# Side-chain requirements at an antibody interface with HmoA

A largely helical site on the actinomycete heme-degrading monooxygenase HmoA poses a problem of mixed chemistry. Small and aliphatic residues lie beside charged and polar ones, so a binder has to cover nonpolar surface while compensating any polar group that it shields from water.

The target sequence is: MIVTVFRQRTRDGVEEEYRDIGAGVIAAAQSVPGLISFKRFRADDGENCTIVEFEDEASHNRWLAHPVHRDAMRRGRHDYFVDYTITVCQALRVLRQAPQQHVELLDD

The starting binder is an antibody Fv: VH: QVQLVQSGAEVKKPGSSVKVSCKASGYRFSSSAISWVRQAPGQGLEWIGGIIVVFNYTNYNAKFQGRVTITVDKSTTTAYMELSSLRSEDTAVYFCARLNFRYVGSGLDVWGQGTTVTVSS VL: DIQMTQSPSSLSASVGDRVTITCKASQSVYDFLAWYQQKPGKAPKFLIYAASNRASGVPDRFSGSGSGTDFTLTISSLQPEDFATYFCQQGDIEPMTFGQGTKLEIK

Predicted complex (target, then binder):
């Protein structure tokens, strides 16, 4: 499993436009084979964080090559981001709490 | 109040084209992705394609590739679906629906009322 | 394309009954599954998303569960307005595909 951690701060005054970009990215991500999870978080200091989980490296590469992703990153670099960091990780293990309140380690 | 309002029913001859409109209101249109789904009489639902408005990015079901065009007019907050080279098996109710934009895996949260297209010779 | 198979194709039930409808995907769709309710002559109504989350305004008698390939929709106490056709839909891989539907009838 590949996990990407995308941290970024946006410039003042672009909130609506960046929200549109984010909605479009979410829509596109829904059609990427092997994309498992896409979640956004906001830190108390206003920093944004997006965590995306992929089945494997091939699935991650499909997302990187997706035209919407490429266009969104280009617009972000030029128009919206003050700064950003993308960390690409390989998961060593996954722990999940099931609805029955059992804790299980996932084999992958 | 979020709404999708579609154009009226159409009767078409084989080989012609149909263009269905879908007027969106009650939300920021640039934040939307619109899908088109059809339902033949007594049948299930079939996804035709969709458009991500802010990117003007379209994707189509391969069954319709080459016969379908999905567009938007941002100034009128309206999406369009045009299906060409109509056949009798294209007789269906055509729906537009908004893809929920909050989460991956969301689904189609708002639907138009449907547009009946009848193809007969 | 991912094939979605619903079971049963139809069922009859009485008001107050507990009803379970199943949906099986031809390959894993993770939890990218939605459920819709459709009444004759109407557009589908958004019911469940991400396998288990109720859409806004959906009564708590509706619940969804499952992940991977096997999913269920449960109506805990059937009401008169619940007689309709129910569809599952996967949103993991384009084209989005729907189950063939389950018609829930009064009896």
């Amino acid at each position: 499993m590949i996990v990407t951690v995308f941290r970024q701060r946006t410039r003042d005054g672009v909130e609506e436009e960046y929200r549109d970009i984010g909605a479009g990215v979410i829509a596109a991500a829904q059609s990427v084979p092997g994309l498992i999870s896409f979640k956004r978080f906001r830190a108390d200091d206003g920093e944004n964080c997006t965590i995306v989980e992929f089945e494997d490296e091939a699935s991650h590469n499909r997302w990187l090559a997706h035209p919407v992703h490429r266009d969104a990153m280009r617009r972000g670099r030029h128009d919206y981001f003050v700064d950003y960091t993308i960390t690409v990780c390989q998961a060593l293990r996954v722990l999940r709490q099931a609805p029955q309140q059992h804790v299980e380690l996932l084999d992958d | 109040q979020v709404q999708l309002v579609q154009s009226g029913a159409e009767v078409k001859k084989p080989g012609s084209s149909v263009k269905v409109s879908c007027k969106a209101s009650g939300y920021r249109f640039s934040s939307s992705a619109i899908s088109w789904v059809r339902q033949a009489p007594g049948q299930g639902l079939e996804w035709i394609g969709g458009i991500i408005v802010v990117f003007n990015y379209t994707n189509y079901n391969a069954k319709f590739q080459g016969r379908v065009t999905i567009t938007v007019d941002k100034s009128t907050t309206t999406a369009y679906m045009e299906l060409s080279s109509l056949r009798s098996e294209d007789t269906a109710v055509y729906f537009c629906a908004r893809l929920n934009f909050r989460y991956v895996g969301s689904g189609l949260d708002v639907w138009g009322q449907g547009t009946t297209v009848t193809v007969s010779s | 394309d991912i094939q979605m198979t619903q079971s049963p194709s139809s069922l009859s039930a009485s008001v107050g009954d507990r009803v379970t409808i199943t949906c099986k995907a031809s390959q894993s769709v993770y939890d990218f599954l939605a459920w819709y309710q459709q009444k004759p002559g109407k557009a589908p109504k958004f019911l469940i998303y991400a396998a288990s989350n109720r859409a806004s305004g959906v009564p708590d008698r509706f619940s969804g569960s499952g992940s991977g390939t096997d999913f269920t929709l449960t109506i805990s106490s059937l009401q008169p307005e619940d007689f309709a056709t129910y569809f599952c839909q996967q949103g993991d891989i384009e084209p989005m595909t729907f189950g063939q539907g389950t018609k829930l009838e009064i009896k």

Binder residues carry the prefix H: or L: for the heavy or light chain, and target residues carry none. Numbering is sequential along each chain and follows no antibody convention. Each trial makes one change to the best design so far, called the incumbent. All structures and effects come from computational prediction, and none has been confirmed by experiment.

## The CDR3 loops

Trial 1 makes the change L:P95G, which is predicted to leave the binder less able to bind HmoA, so the starting design remains the incumbent. L:P95, in CDR-L3, has no consistent contact with the target, and the variant cannot be placed reliably. Contacts therefore offer no explanation, although replacing rigid proline with flexible glycine may unsettle the loop in its present sequence context.

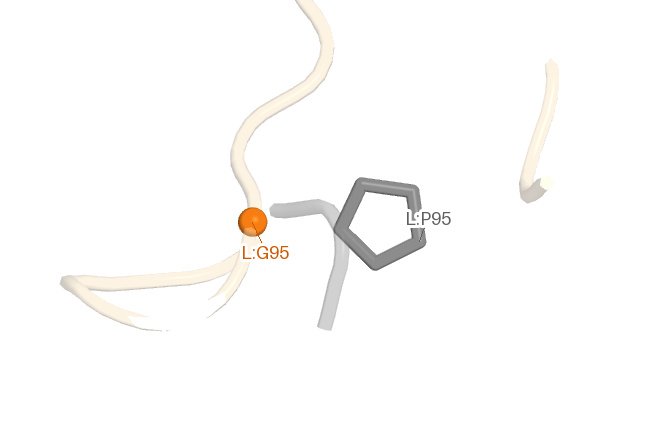
L:P95G is shown with the old residue in gray and the new in orange; target residues, blue in close-ups, are too distant to appear here. Each close-up shows one of several predicted models, with close polar atoms joined by dashes; the description keeps to bonds found in a majority of the models.

In trial 2, H:Y103L is computed to be a strongly affinity-reducing change and is discarded. This CDR-H3 tyrosine only grazes I26 and Q30, yet with leucine no dependable binding mode emerges. Such light contact hardly accounts for the loss, and leucine may instead disturb the conformation of the loop.

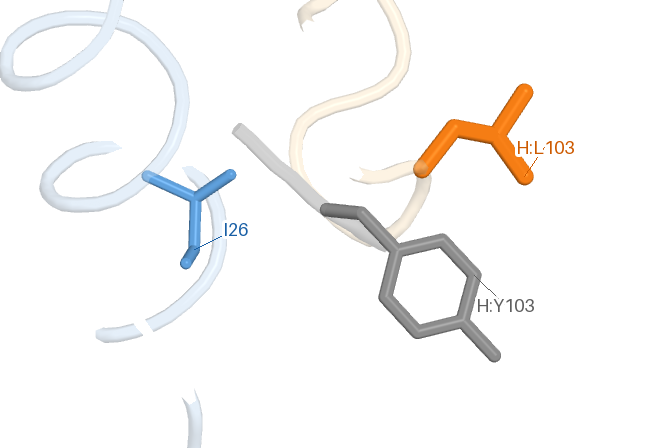
H:Y103L is overlaid on the incumbent's pose, beside target I26.

## CDR-H2 and CDR-H1 against the helices

What H:V54R produces in trial 3 is much weaker predicted binding, and valine stays. In CDR-H2, H:V54 rests against D20 and I21 and forms a backbone hydrogen bond with R75, whereas the arginine variant has no well-defined placement. A long, charged side chain probably fits poorly against I21, and repulsion from R75 could offset any attraction to D20.

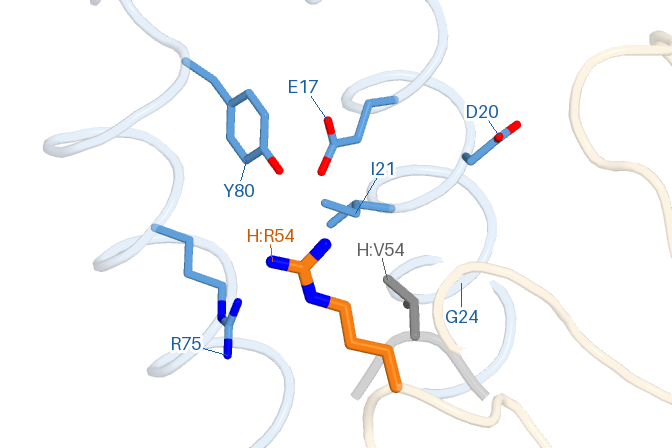
H:V54R is shown among target E17, D20, I21, G24, R75 and Y80.

The H:F55H variant of trial 4 is expected to be far less able to bind the target and is rejected. H:F55 lies across two helical segments, touching I21, G24 and V25 on one and V68, D71, A72 and R75 on the other. With histidine, the arrangement of the complex becomes uncertain. Its smaller, more polar ring presumably fills this mostly nonpolar space less well and costs more to remove from water.

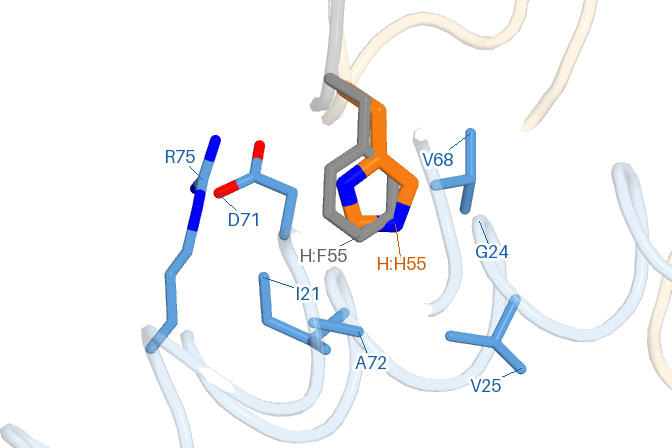
H:F55H is overlaid on the incumbent's pose, with target I21, G24, V25, V68, D71, A72 and R75.

Trial 5 tests H:R28S, a change modelled as sharply reducing affinity, and the incumbent stands. This CDR-H1 arginine lies against E16 and D20 and forms salt bridges with both, while the serine variant finds no convincing position. The acids sit about one helical turn apart, a spacing that arginine can span. Serine lacks both the reach and the charge, which likely explains the loss.

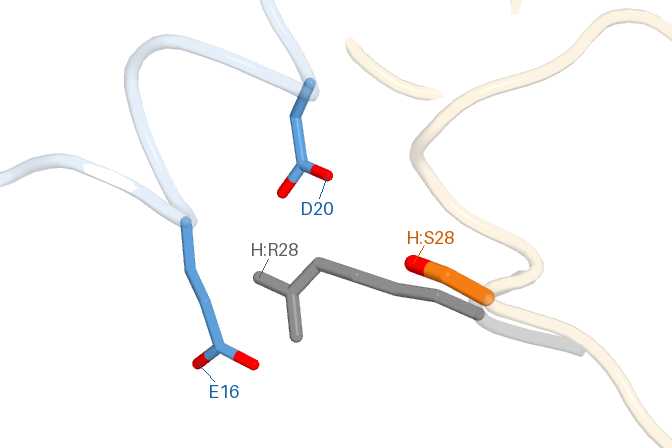
H:R28S is overlaid on the incumbent's pose, opposite target E16 and D20.

In trial 6, H:S31T produces far weaker computed binding and is set aside. H:S31, also in CDR-H1, hydrogen-bonds to D20, but the threonine variant yields no trustworthy complex. Because threonine keeps the hydroxyl, the likely difficulty is its added methyl group, which may crowd the site or turn the hydroxyl away.

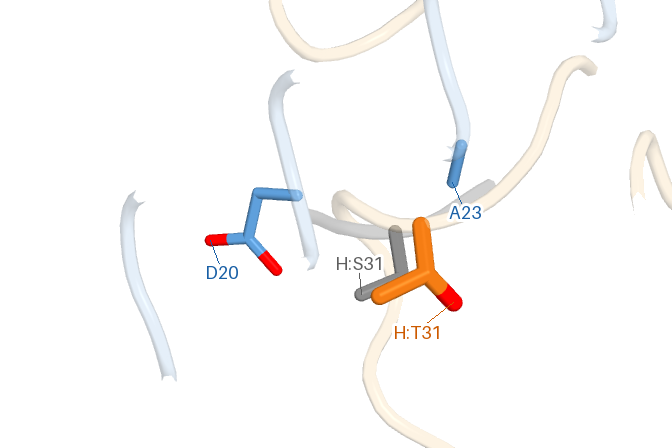
H:S31T is overlaid on the incumbent's pose, near target D20 and A23.

## CDR-L3 at the end of a helix

Trial 7 introduces L:D92G, which is predicted to leave the binder much better able to bind, and the variant becomes the incumbent. The aspartate brushes Q30, S31, V32 and L35, and glycine retains only faint contact with Q30 and S31. The gain may thus come from removing a liability, a carboxylate held near the target with no charged partner. Greater backbone freedom could also contribute.

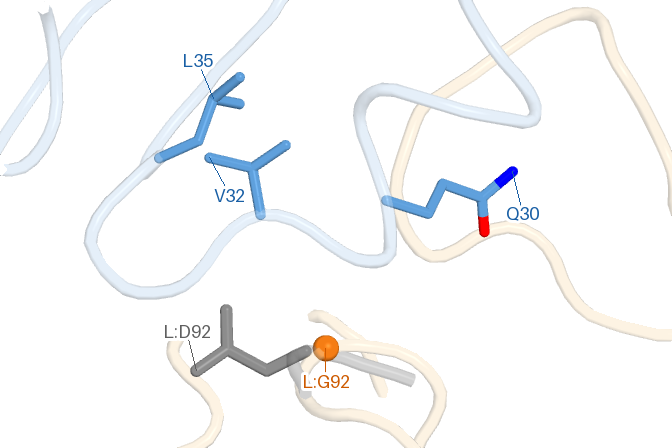
L:D92G is shown with target Q30, V32 and L35.

Trial 8 repeats L:P95G, now alongside L:G92; it is computed to be an affinity-enhancing change and is carried forward. Where proline has no persistent contact, glycine lightly touches S31. Its neighbour L:E94 gains a backbone hydrogen bond with S31, together with packing and a hydrogen bond at H66. The contrast with trial 1 suggests that flexibility here helps the loop settle against the target only once L:D92 has been replaced.

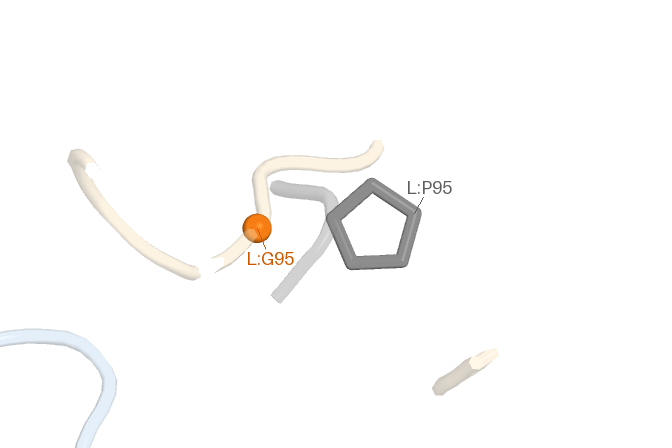
L:P95G is shown with no target residue near enough to be drawn.

## CDR-H3 and CDR-H2 along the helical face

What H:V104S produces in trial 9 is essentially unaltered predicted binding, so valine is retained. Valine in this CDR-H3 position packs against I26, Q30 and F38, whereas serine merely skims Q30. H:L99 and H:N100 also lose their contacts with Q30. Gains elsewhere may compensate: H:Y57 hydrogen-bonds to H66, L:F32 meets Q30, and L:I93 forms a backbone hydrogen bond with S31.

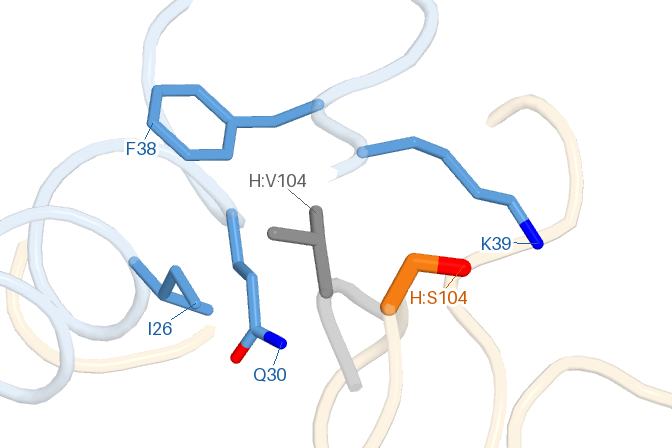
H:V104S is shown with target I26, Q30, F38 and K39.

The H:V54I variant of trial 10 is expected to bind about as well as the incumbent and does not replace it. Isoleucine preserves the packing against D20 and I21 and the backbone hydrogen bond with R75, although some contacts of other residues with D20 and Q30 lapse. Read with trial 3, this suggests that the position accepts a slightly larger aliphatic group more readily than a long, charged one.

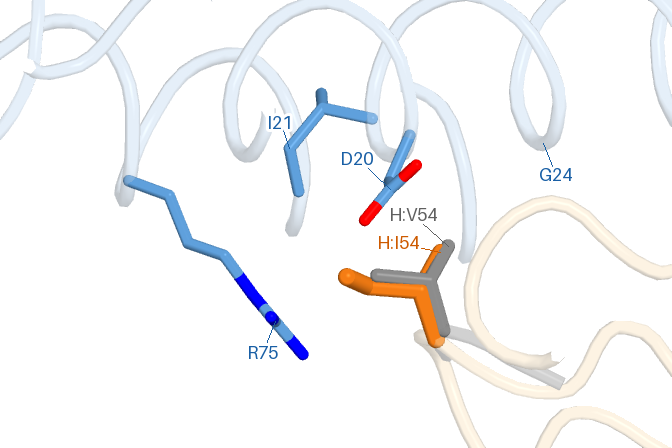
H:V54I is shown with target D20, I21, G24 and R75.

In trial 11, H:Y103S is modelled as an affinity-neutral change and is not adopted. In this incumbent the tyrosine has a backbone hydrogen bond with Q30, while serine only grazes I26 and Q30. Q30 also loses H:L99 and H:N100 but gains backbone hydrogen bonds with H:G105, H:S106 and L:G91, and H:V104 leaves I26. The aromatic ring appears dispensable here, so the result of trial 2 may reflect leucine itself or the earlier CDR-L3 sequence.

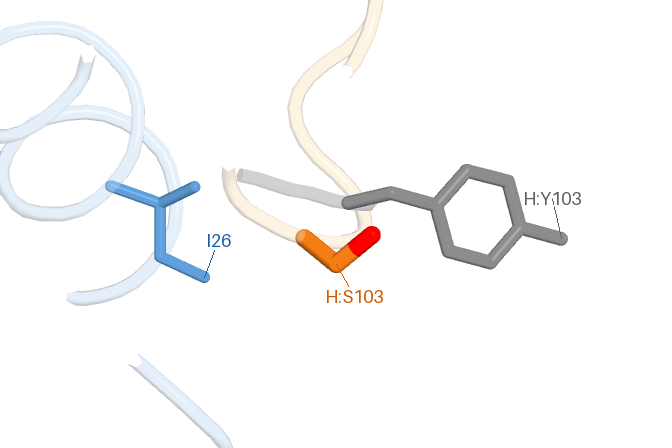
H:Y103S is shown beside target I26.

Trial 12 tests H:I52L, which produces weaker computed binding and is dropped. Isoleucine in this CDR-H2 position covers G24, A27 and A28. Leucine keeps G24 but exchanges the alanines for V68, and Q30 switches partners much as in trial 11. Since the side chains are isomers, shape is the probable cause: branching close to the backbone seems to suit this shallow patch of small residues.

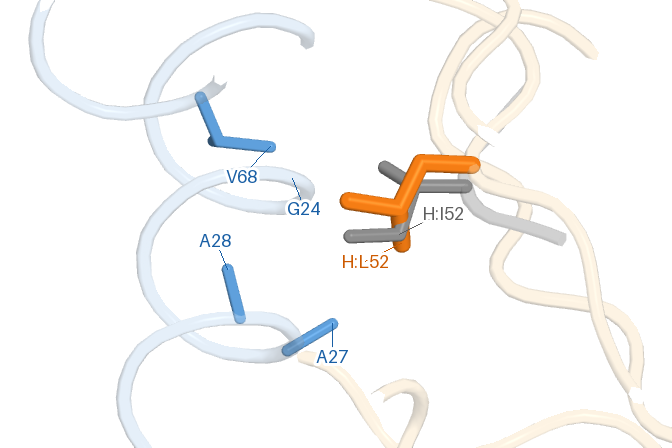
H:I52L is shown with target G24, A27, A28 and V68.

In trial 13, H:F101T is predicted to leave the binder better able to bind and enters the incumbent. Both side chains pack against A23. Q30 gives up its contacts with H:L99, H:N100 and H:Y103 for backbone hydrogen bonds with H:G105, H:S106 and L:G91. That rearrangement also accompanies a neutral change and an unfavourable one, so it cannot explain the gain alone. Threonine may simply cover A23 with less bulk for CDR-H3 to accommodate.

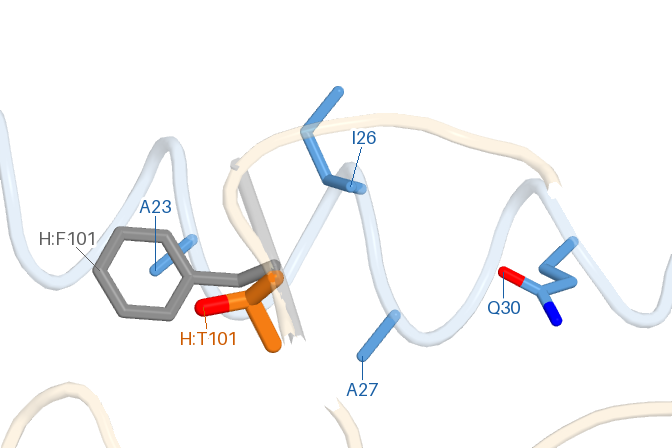
H:F101T is shown with target A23, I26, A27 and Q30.

## The light-chain side of the interface

In trial 14, L:Y30R is computed to be roughly neutral for affinity, and tyrosine stays. This CDR-L1 tyrosine lies against G34, I36 and E55 and hydrogen-bonds to E55. Arginine instead hydrogen-bonds to the backbone of V32 and L35, with no salt bridge to E55. One set of interactions apparently substitutes for the other.

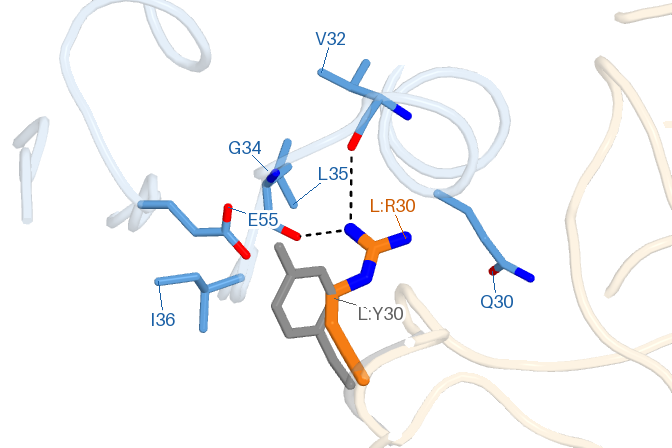
L:Y30R is shown with target Q30, V32, G34, L35, I36 and E55.

What L:I93V produces in trial 15 is about the same predicted binding, leaving the incumbent in place. The CDR-L3 isoleucine has a backbone hydrogen bond with S31, whereas valine packs against A27. L:Y30 gains contact with L35 and L:E94 loses its packing against H66, exchanges that seem to balance.

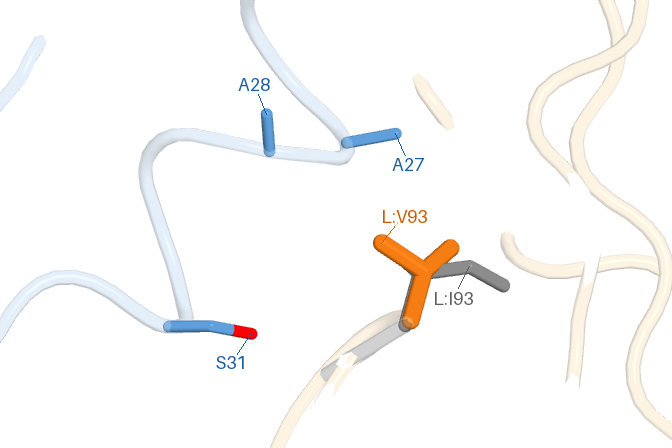
L:I93V is shown with target A27, A28 and S31.

## The interface as a whole

The best design combines L:D92G, L:P95G and H:F101T. Its interface is modelled with confidence, and it is predicted to bind far better than the start.

Its sequence is: VH: QVQLVQSGAEVKKPGSSVKVSCKASGYRFSSSAISWVRQAPGQGLEWIGGIIVVFNYTNYNAKFQGRVTITVDKSTTTAYMELSSLRSEDTAVYFCARLNTRYVGSGLDVWGQGTTVTVSS VL: DIQMTQSPSSLSASVGDRVTITCKASQSVYDFLAWYQQKPGKAPKFLIYAASNRASGVPDRFSGSGSGTDFTLTISSLQPEDFATYFCQQGGIEGMTFGQGTKLEIK

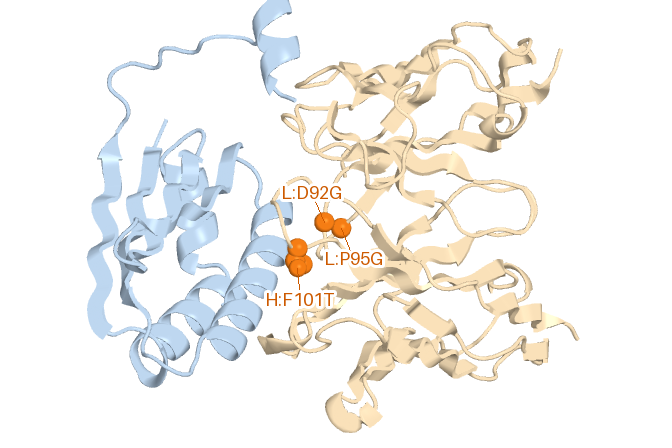
The final complex is shown with the target in pale blue, the binder in pale orange and the side chains that differ from the start as orange spheres.

The predictions favour a binder anchored on the helices by CDR-H1 and CDR-H2. This means arginine at H:28 for E16 and D20, a small serine at H:31, isoleucine at H:52 over G24, A27 and A28, valine or isoleucine at H:54, and phenylalanine at H:55 between the helical segments. Around Q30 and S31 they favour small residues and backbone hydrogen bonding, with threonine at H:101, glycine at L:92 and, in its company, glycine at L:95, where the adjacent L:E94 reaches H66.

The models are more permissive at H:104, L:30 and L:93, although each has been tested with only one alternative. They disfavour aspartate at L:92, a short neutral residue at H:28, added branching at H:31, leucine at H:52, a long cation at H:54, a polar ring at H:55 and, at least in the starting context, leucine at H:103.